Designing a minibinder for a Parabacteroides glycosyltransferase

The surface that the binder covers on this Parabacteroides glycosyltransferase is made of helices and loops, where aromatic and aliphatic side chains lie among polar and charged ones. It includes the target's C-terminal tail. The binder has 84 residues and meets this surface with helices, strands and loops of its own.

The target sequence is: MNKIIHQIWIADSEDMMPCNLRILSNTWKKYNPDWDYHLWCSAEVESLLFSDFSDFYLLYKSVFTQRQRLNLAKYMILYLHGGLYVNLDTECFQSISPLFNDSQLFFTNQPKGHCDLLKIHPLLGNSFIGSTAKNVFWIFLLSQIEESIHNKTFFYGENNLGALKITRYLDYMKNHFTVSVFPSKKVMPVSQEEFKQYSLGLNTDIFYKKIKEAFCVHYFFL

The starting design is: MIIKELMFFPEEEIEKELEENGHFFNLNRFLQFFEVGDIVYVIIYSRGSSAKIKKFNKNGKDLGPITDEEKELVERLEIERLLD

Co-folded model of the target and the binder:
């Protein structure tokens, strides 16, 4: 896998990223100095659409929500460059290099609390995704998304392009790829509810126990 | 972008707090954001307080109190975020 960390800031090209997000993004660079780092802006993502994914350009501009645009951008960037995508609302605590091996794809399970709440077992996270460059998994996923728009199912509820889409599509395709799926304790150690309780000053000992052995955390605030 | 408009902490105050407290999860205040059309809902978590929900327009103007229906909407959006 290419040693590059990707983050995406979908905003007008002249808007600066808020300081909270800049501080979090700096933790990835601080703990992974041997990795390249790229913060993608809206103009760069639109350039990729125009040059390499032109079939999605109109949909991206006129049909997709901001959340769908972000998810599409993740998949295009991982196809073109490989490496690691991480959400802006994540904090890195240590070098992530020990997590990676010769697998083609790297995903994480979400915390058990999310799976129980949603009654979906397993549920993958969409905030931490690793890939080899030019992995056809992404072309198959993008083709399925395009087909869902052509056959109209997208407009009747098949429009989640995030964690649920990844979970379902990986389950369908997993026998064609070498895949590492991390236990949530490594890269997504706390649930949204646990972090909310911690932010209010509740159950802080449980929170610290889960955090101290993790490589990073996802805060779920975006 | 609405998020930068709603993060009203001066950068130097956040940097000072992190130098004193370490990690982002140790900040005294934590915000979640949900954009719905022209409205941005913000859930505010502060230590020692109950959570608050506020609403703003995309320019950062406070739009007053939320309705019970808006509270239910925000609670549903929190759950739906986990799928996204």
């Amino acid at each position: 896998m290419n040693k590059i960390i990707h983050q995406i800031w979908i905003a007008d090209s002249e808007d600066m990223m808020p300081c909270n997000l800049r501080i979090l993004s700096n933790t990835w660079k601080k703990y992974n100095p041997d990795w390249d780092y790229h913060l993608w802006c809206s103009a760069e993502v639109e350039s990729l659409l125009f040059s390499d994914f032109s079939d999605f350009y109109l949909l991206y501009k006129s049909v997709f929500t901001q959340r769908q645009r972000l998810n599409l951008a993740k998949y295009m960037i991982l196809y073109l460059h490989g490496g690691l995508y991480v959400n802006l609302d994540t904090e890195c605590f240590q070098s992530i290099s020990p997590l990676f091996n010769d697998s083609q794809l790297f995903f994480t399970n979400q915390p058990k609390g999310h799976c129980d709440l949603l009654k979906i077992h397993p549920l993958l996270g969409n905030s931490f995704i690793g890939s080899t460059a030019k992995n056809v998994f992404w072309i198959f996923l993008l083709s399925q998304i395009e087909e869902s728009i052509h056959n109209k199912t997208f407009f009747y509820g098949e429009n989640n392009l995030g964690a649920l889409k990844i979970t379902r599509y990986l389950d369908y395709m997993k026998n064609h790829f070498t895949v590492s799926v991390f236990p949530s304790k490594k890269v997504m150690p706390v649930s949204q509810e646990e972090f909310k309780q911690y932010s209010l000053g509740l159950n802080t000992d449980i929170f610290y126990k889960k955090i101290k052995e993790a490589f990073c955390v996802h805060y779920f605030f975006l | 972008m609405i998020i930068k408009e709603l993060m009203f902490f001066p950068e130097e105050e956040i940097e000072k707090e992190l130098e004193e407290n370490g990690h982002f999860f140790n900040l005294n205040r934590f915000l979640q954001f949900f954009e719905v059309g022209d409205i941005v809902y913000v859930i505010i978590y502060s230590r020692g307080s109950s959570a608050k929900i506020k609403k703003f327009n995309k320019n950062g103007k406070d739009l007053g109190p939320i309705t019970d229906e808006e509270k239910e909407l925000v609670e549903r959006l929190e759950i739906e975020r986990l799928l996204d």

All structures and binding effects described here are computed, and none has been measured.

Q: What happens with R47S, in a binder loop?

A: The predicted effect is negative. Arginine lies against target Y198 and hydrogen bonds to its side chain and backbone. Serine makes only a backbone hydrogen bond with target S199, which suggests that a long side chain is needed to reach the tyrosine. The starting design remains the best design so far.

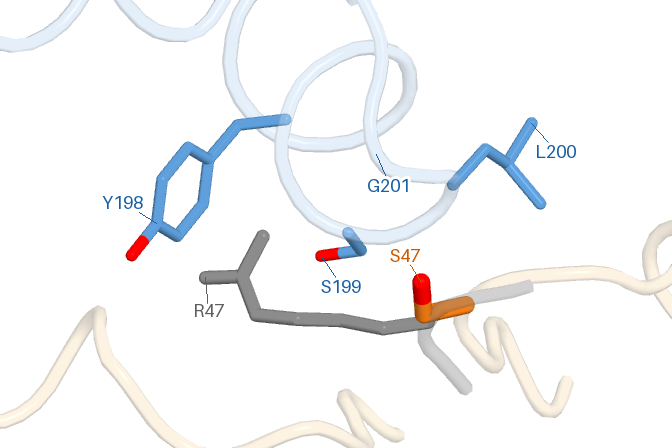
R47S with target Y198, S199, L200 and G201, showing the old side chain in gray, the new one in orange and target residues in blue. Here and below, any dashes link polar atoms that lie close in one sampled model; only those that persist from model to model count as bonds in the text.

Q: How does the binder fare with F24M in a loop and L82I in its third helix?

A: The pair is predicted to be neutral and is not kept. Methionine preserves the phenylalanine's contacts with target N20, L24 and Y219 but misses F221. Isoleucine stays against target H114 and L118 while leaving Q192 and F220. Both remain hydrophobic, which may be enough here.

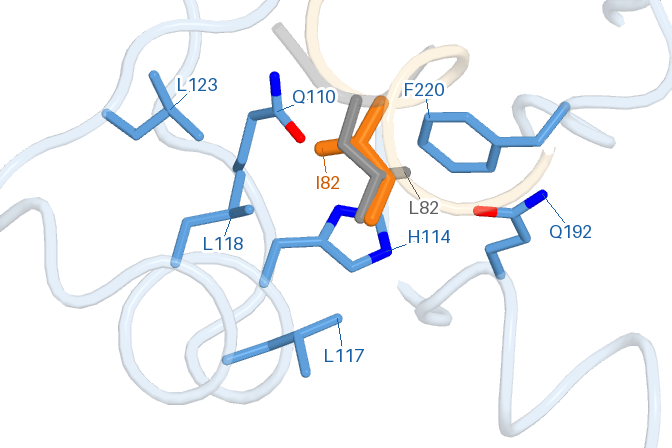
L82I with target Q110, H114, L118, Q192 and F220.

Q: What about S50A and D84L, in a loop and at the binder's C-terminus?

A: The prediction is essentially unchanged, and neither is carried forward. Binder S50 only grazes target L200, so alanine has little to lose. Binder D84 gives up a salt bridge to target R67 and a hydrogen bond to N71, while leucine rests against target R67 and E158, perhaps compensating.

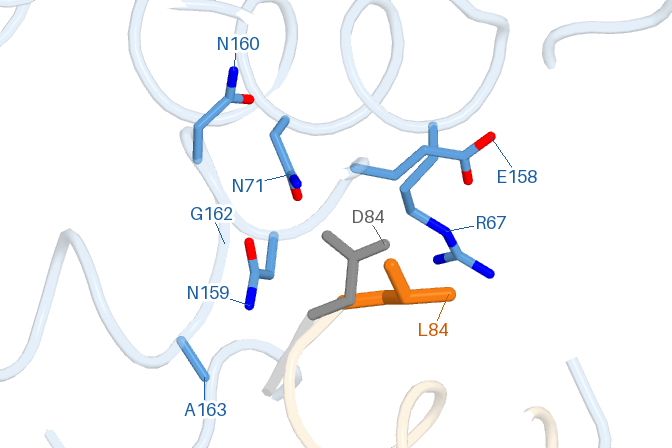
D84L with target R67, N71 and E158.

Q: What does E78Q do in the binder's third helix?

A: It is predicted to improve binding, and this becomes the best design so far. Glutamine keeps the backbone hydrogen bond to target Q192 but loses the salt bridge to target K196. Binder M1 also loses its hold on target W9 and D15. These contact changes do not explain the gain.

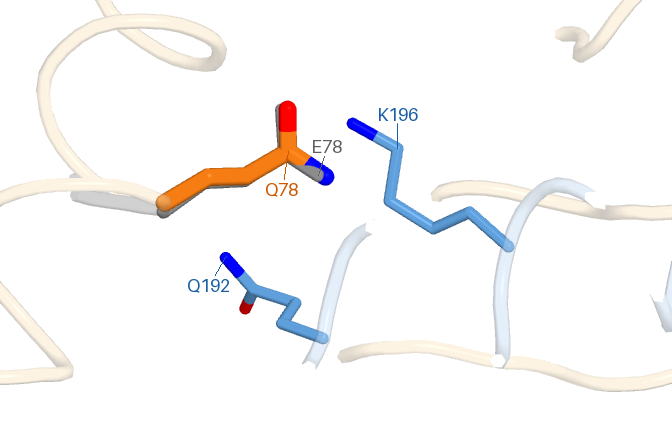
E78Q with target Q192 and K196.

Q: With Q78 in place, what follows from Q32N in the binder's first strand?

A: This design comes out level in the prediction and is set aside. The shorter amide still touches target F221 but no longer hydrogen bonds to target Q192 or the F220 backbone. Those bonds seem to add little, possibly because water can satisfy the same groups.

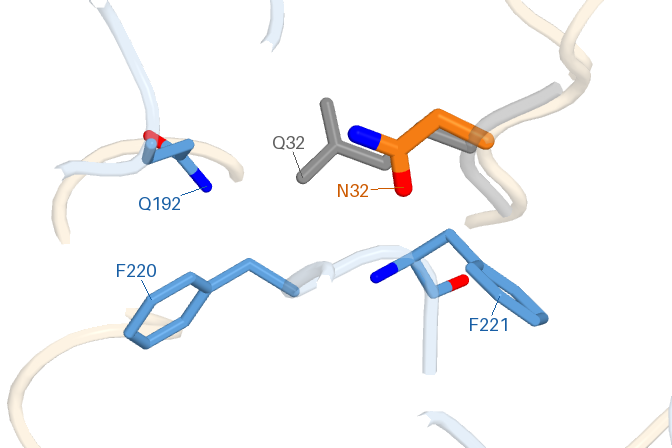
Q32N with target Q192, F220 and F221.

Q: And M1N at the binder's N-terminus, together with S49L in a loop?

A: The predicted effect is neutral, so both are dropped. Methionine merely brushes target A11, D12 and S13, whereas asparagine lies against target W9. Binder position 49 hardly reaches target L200 with either side chain. Both positions appear peripheral.

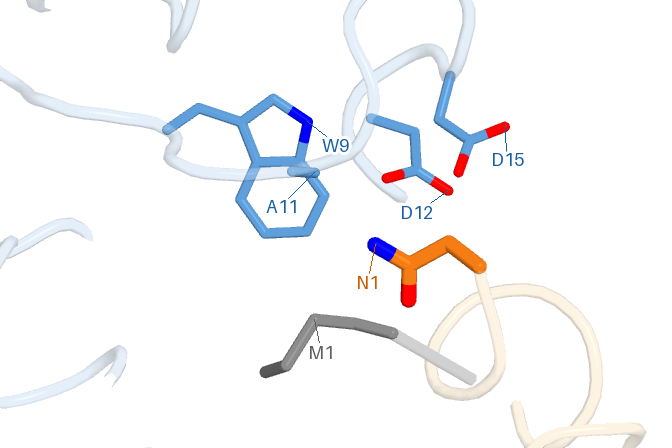
M1N with target W9, A11, D12 and D15.

Q: Suppose the binder's third helix takes R81W?

A: It is predicted to impair binding severely and is discarded. Tryptophan removes a positive charge near target R67, rests against that residue, and keeps both the contact and the hydrogen bond with target L222. That looks favorable, so the local contacts do not explain the result. The bulky ring may shift the binder, since binder K4, F25 and F30 all lose contacts.

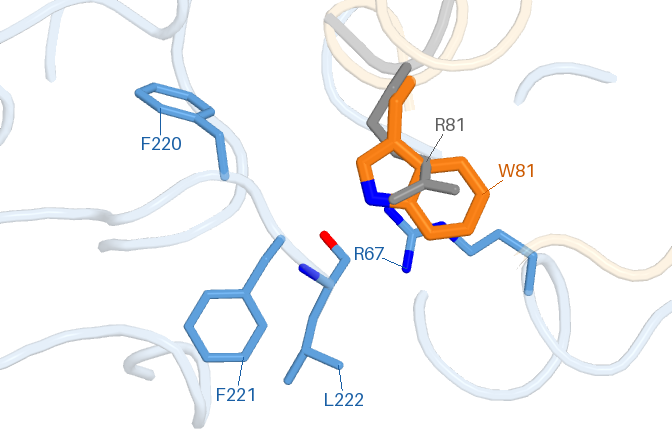
R81W with target R67, F220, F221 and L222.

Q: What does L83F bring to the same helix?

A: It is predicted to be neutral, and leucine stays. Phenylalanine keeps the contacts with target L118 and L164 and adds I120, but loses the backbone hydrogen bond to L164. This hydrophobic patch seems to accept a larger side chain without rewarding it.

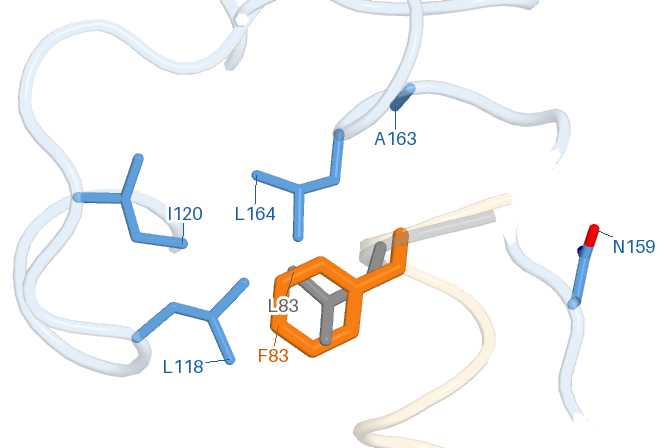
L83F with target L118, I120, A163 and L164.

Q: How does F25E, in a binder loop, compare?

A: It comes out behind in the prediction and is not kept. Phenylalanine nestles among target F93, Y198, F207, Y208, I211 and Y219. Glutamate retains only the Y208 contact and a backbone hydrogen bond to Y198. A carboxylate is probably a poor match for this largely aromatic pocket.

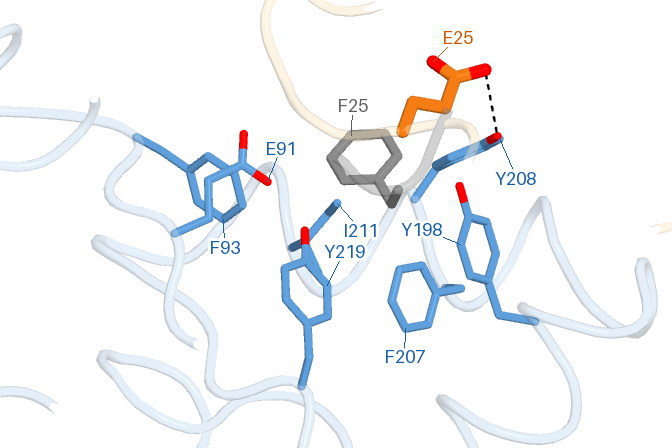
F25E with target F93, Y198, F207, Y208, I211 and Y219.

Q: What is the effect of Y45D in the binder's second strand?

A: The predicted effect is strongly negative, and the design is rejected. Tyrosine lies across target K196, S199 and L200, while aspartate makes no lasting contact with the target. The short, charged side chain presumably cannot cover the leucine and the hydrocarbon stem of the lysine.

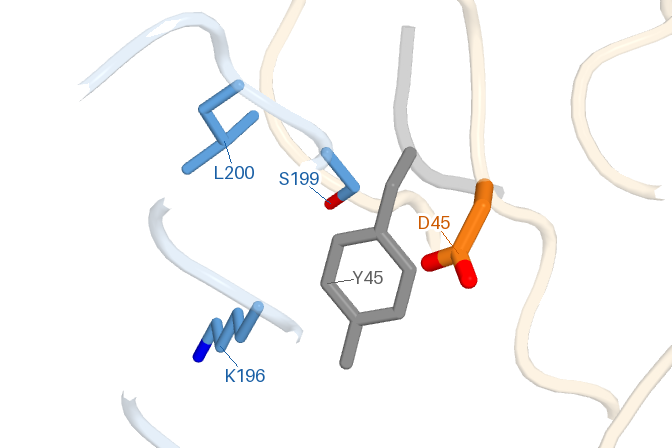
Y45D with target K196, S199 and L200.

Q: What if the binder's first and second strands take Q32F and Y45L together?

A: The pair is predicted to be beneficial and joins Q78 in the best design so far. Phenylalanine trades glutamine's hydrogen bonds for broad contact with target Q192, F195, K196, F220 and F221. Leucine covers target K196, S199 and L200, as tyrosine does. More nonpolar burial is a plausible reason, though neither substitution is tested alone.

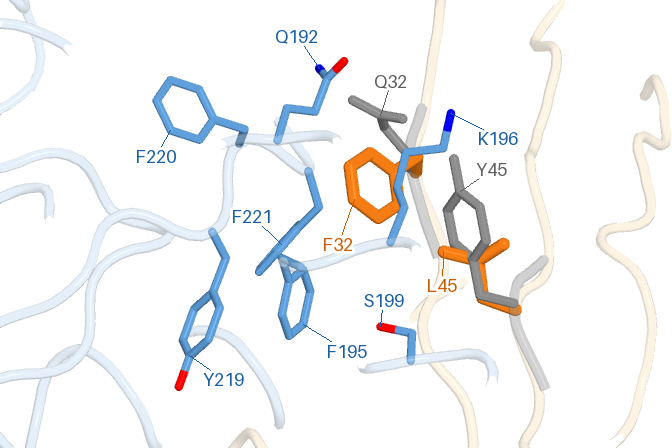
Q32F and Y45L with target Q192, F195, K196, S199, F220 and F221.

Q: On that background, what comes of F33L in the binder's first strand and S49G in a loop?

A: Together they are predicted to be deleterious, and neither is kept. Binder F33 shares a backbone hydrogen bond with target F221, which leucine scarcely reaches. Glycine, like serine, only skims target L200, but nearby binder R47 loses a hydrogen bond to target Y198. Either substitution could be responsible, perhaps by altering the backbone's position.

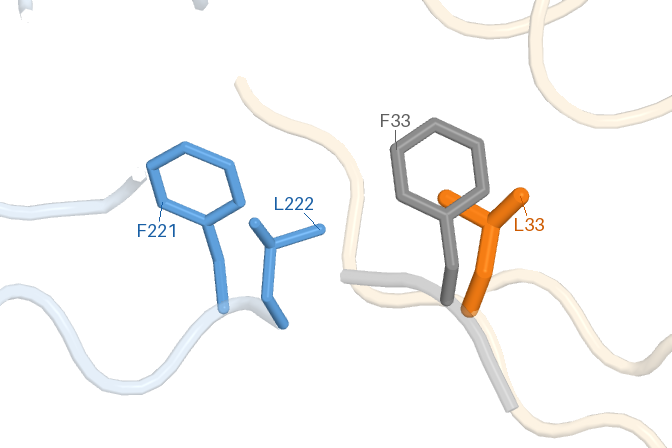
F33L with target F221 and L222.

Q: Where do K4M in the binder's first helix and F30S in its first strand lead?

A: The design comes out far behind in the prediction and is dropped. Methionine keeps lysine's contacts with target M16 and P18 and adds W9 and D15. Serine still touches target F195 and hydrogen bonds to S199, but offers much less surface than the ring, and binder F24, F25 and F33 lose contacts. Removing the ring may loosen this region, although the two effects cannot be separated.

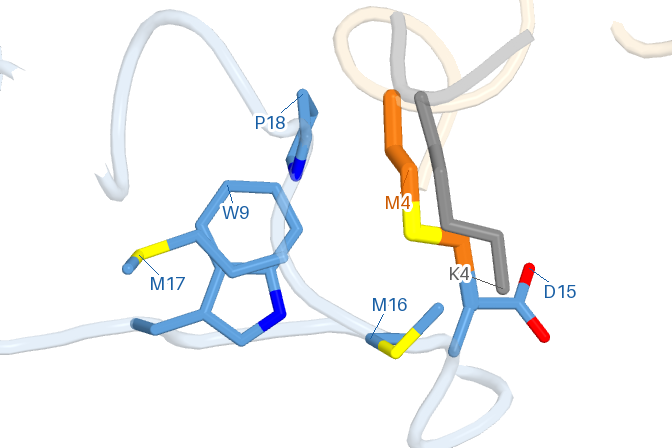
K4M with target W9, D15, M16 and P18.

Q: What happens when Q78E and L82I are combined in the binder's third helix?

A: The predicted effect is neutral, so Q78 and L82 stay. Glutamate turns a hydrogen bond with target K196 back into a salt bridge, and isoleucine loses target L118 and F220. Glutamine's earlier advantage is not evident here, so it may depend on the surrounding sequence.

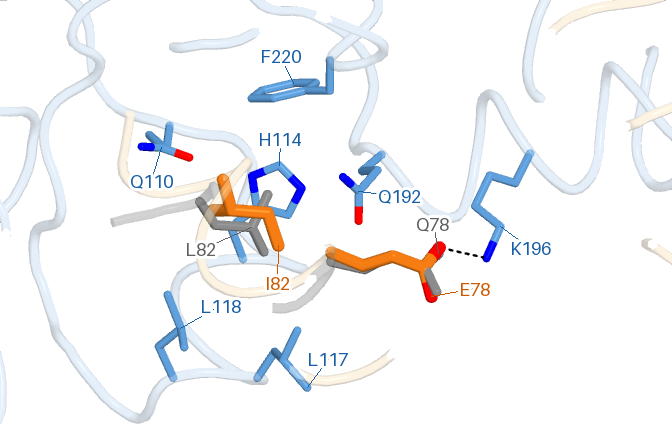
L82I and Q78E with target H114, L118, Q192, K196 and F220.

Q: How does R47K fare in the binder loop?

A: It is predicted to be neutral, and arginine is retained. Lysine loses the hydrogen bond to the backbone of target Y198 but still lies against that residue and bonds to its side chain, while also reaching target L200 and G201. Set beside serine, this suggests that either long, basic side chain can serve.

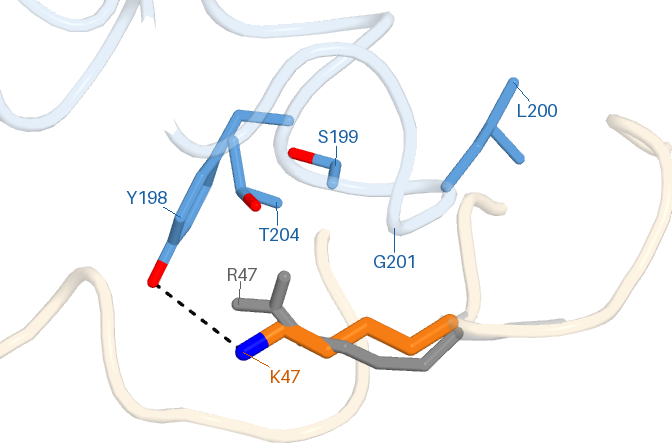
R47K with target Y198, S199, L200 and G201.

Q: And if the binder carries both R47K and L82I?

A: The prediction is again about level, and the pair is not adopted. Lysine makes the same contacts as it does alone. Isoleucine holds target H114 and L118 and releases Q192 and F220. These conservative substitutions appear to be tolerated together.

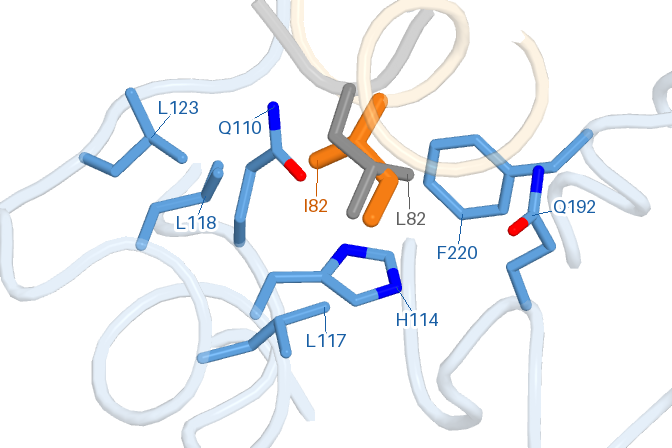
L82I with target Q110, H114, L118, Q192 and F220.

Q: What does F30E do in the binder's first strand?

A: It is predicted to be strongly deleterious, and phenylalanine stays. Glutamate touches the same target residues, F195 and S199, so the likely difference is chemical: a charge is costly to bury against a nonpolar ring. Binder K4, M7 and F25 also lose contacts. Like the design containing F30S, this points to a need for hydrophobic bulk.

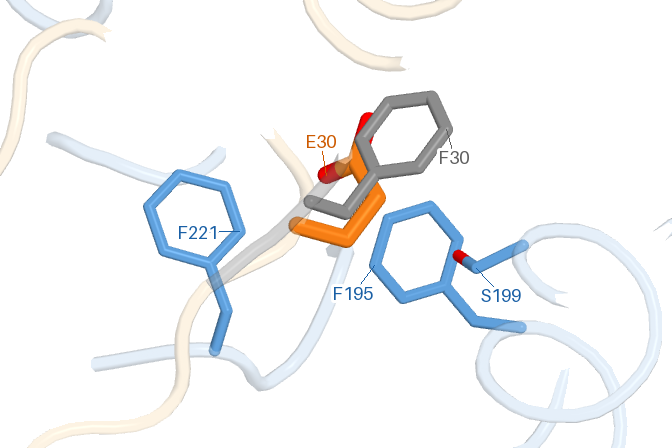
F30E with target F195, S199 and F221.

Q: What does the binder's L82I do by itself?

A: It comes out even in the prediction and is not kept. Isoleucine maintains the backbone hydrogen bond to target Q110 and the contacts with H114 and Q192, while losing L118 and F220. Every design containing it is neutral, so the branching of this side chain seems to matter little.

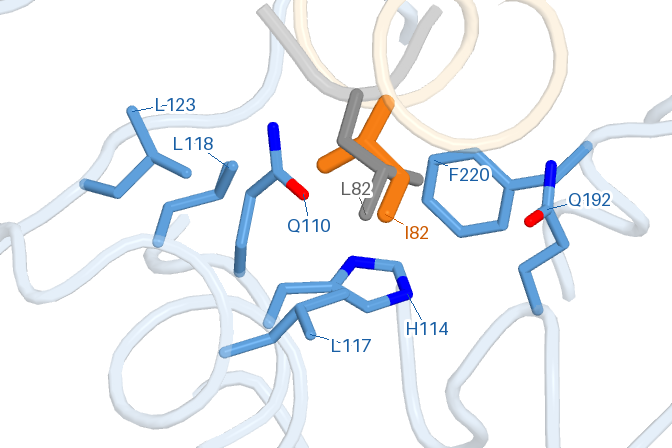
L82I with target Q110, H114, L118, Q192 and F220.

The best design overall carries E78Q, Q32F and Y45L. It comes out ahead of the starting design in the prediction, and its interface is modelled with confidence.

Its sequence is: MIIKELMFFPEEEIEKELEENGHFFNLNRFLFFFEVGDIVYVIILSRGSSAKIKKFNKNGKDLGPITDEEKELVERLQIERLLD

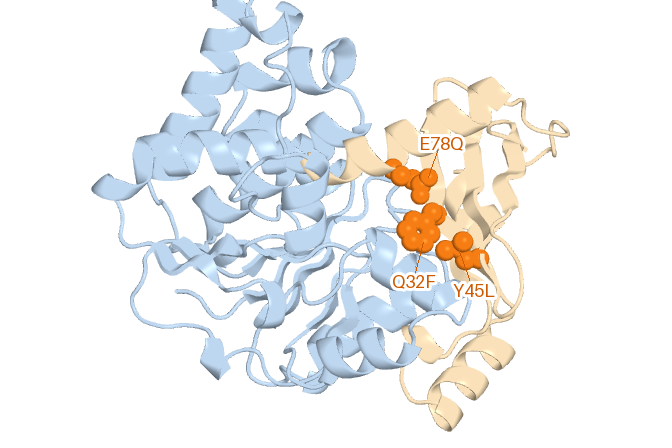
The whole final complex, with the target in pale blue, the binder in pale orange and side chains that differ from the start as orange spheres.

The predictions favor a binder that lays hydrophobic side chains along the target's helical stretch from Q192 to L200 and its aromatic tail. Phenylalanine suits binder positions 25 and 30, and phenylalanine at 32 works together with leucine at 45. Position 47 favors arginine or lysine, long enough to engage target Y198. Keeping binder F33 and S49 is preferred over the pair of replacements tried.

In the binder's third helix, the predictions favor arginine over tryptophan at 81 and, in at least one background, glutamine over glutamate at 78. They accept leucine or isoleucine at 82 and leucine or phenylalanine at 83. The things to avoid are acidic side chains at binder positions 25, 30 and 45, serine at 47 and probably at 30, and a bulky ring at 81.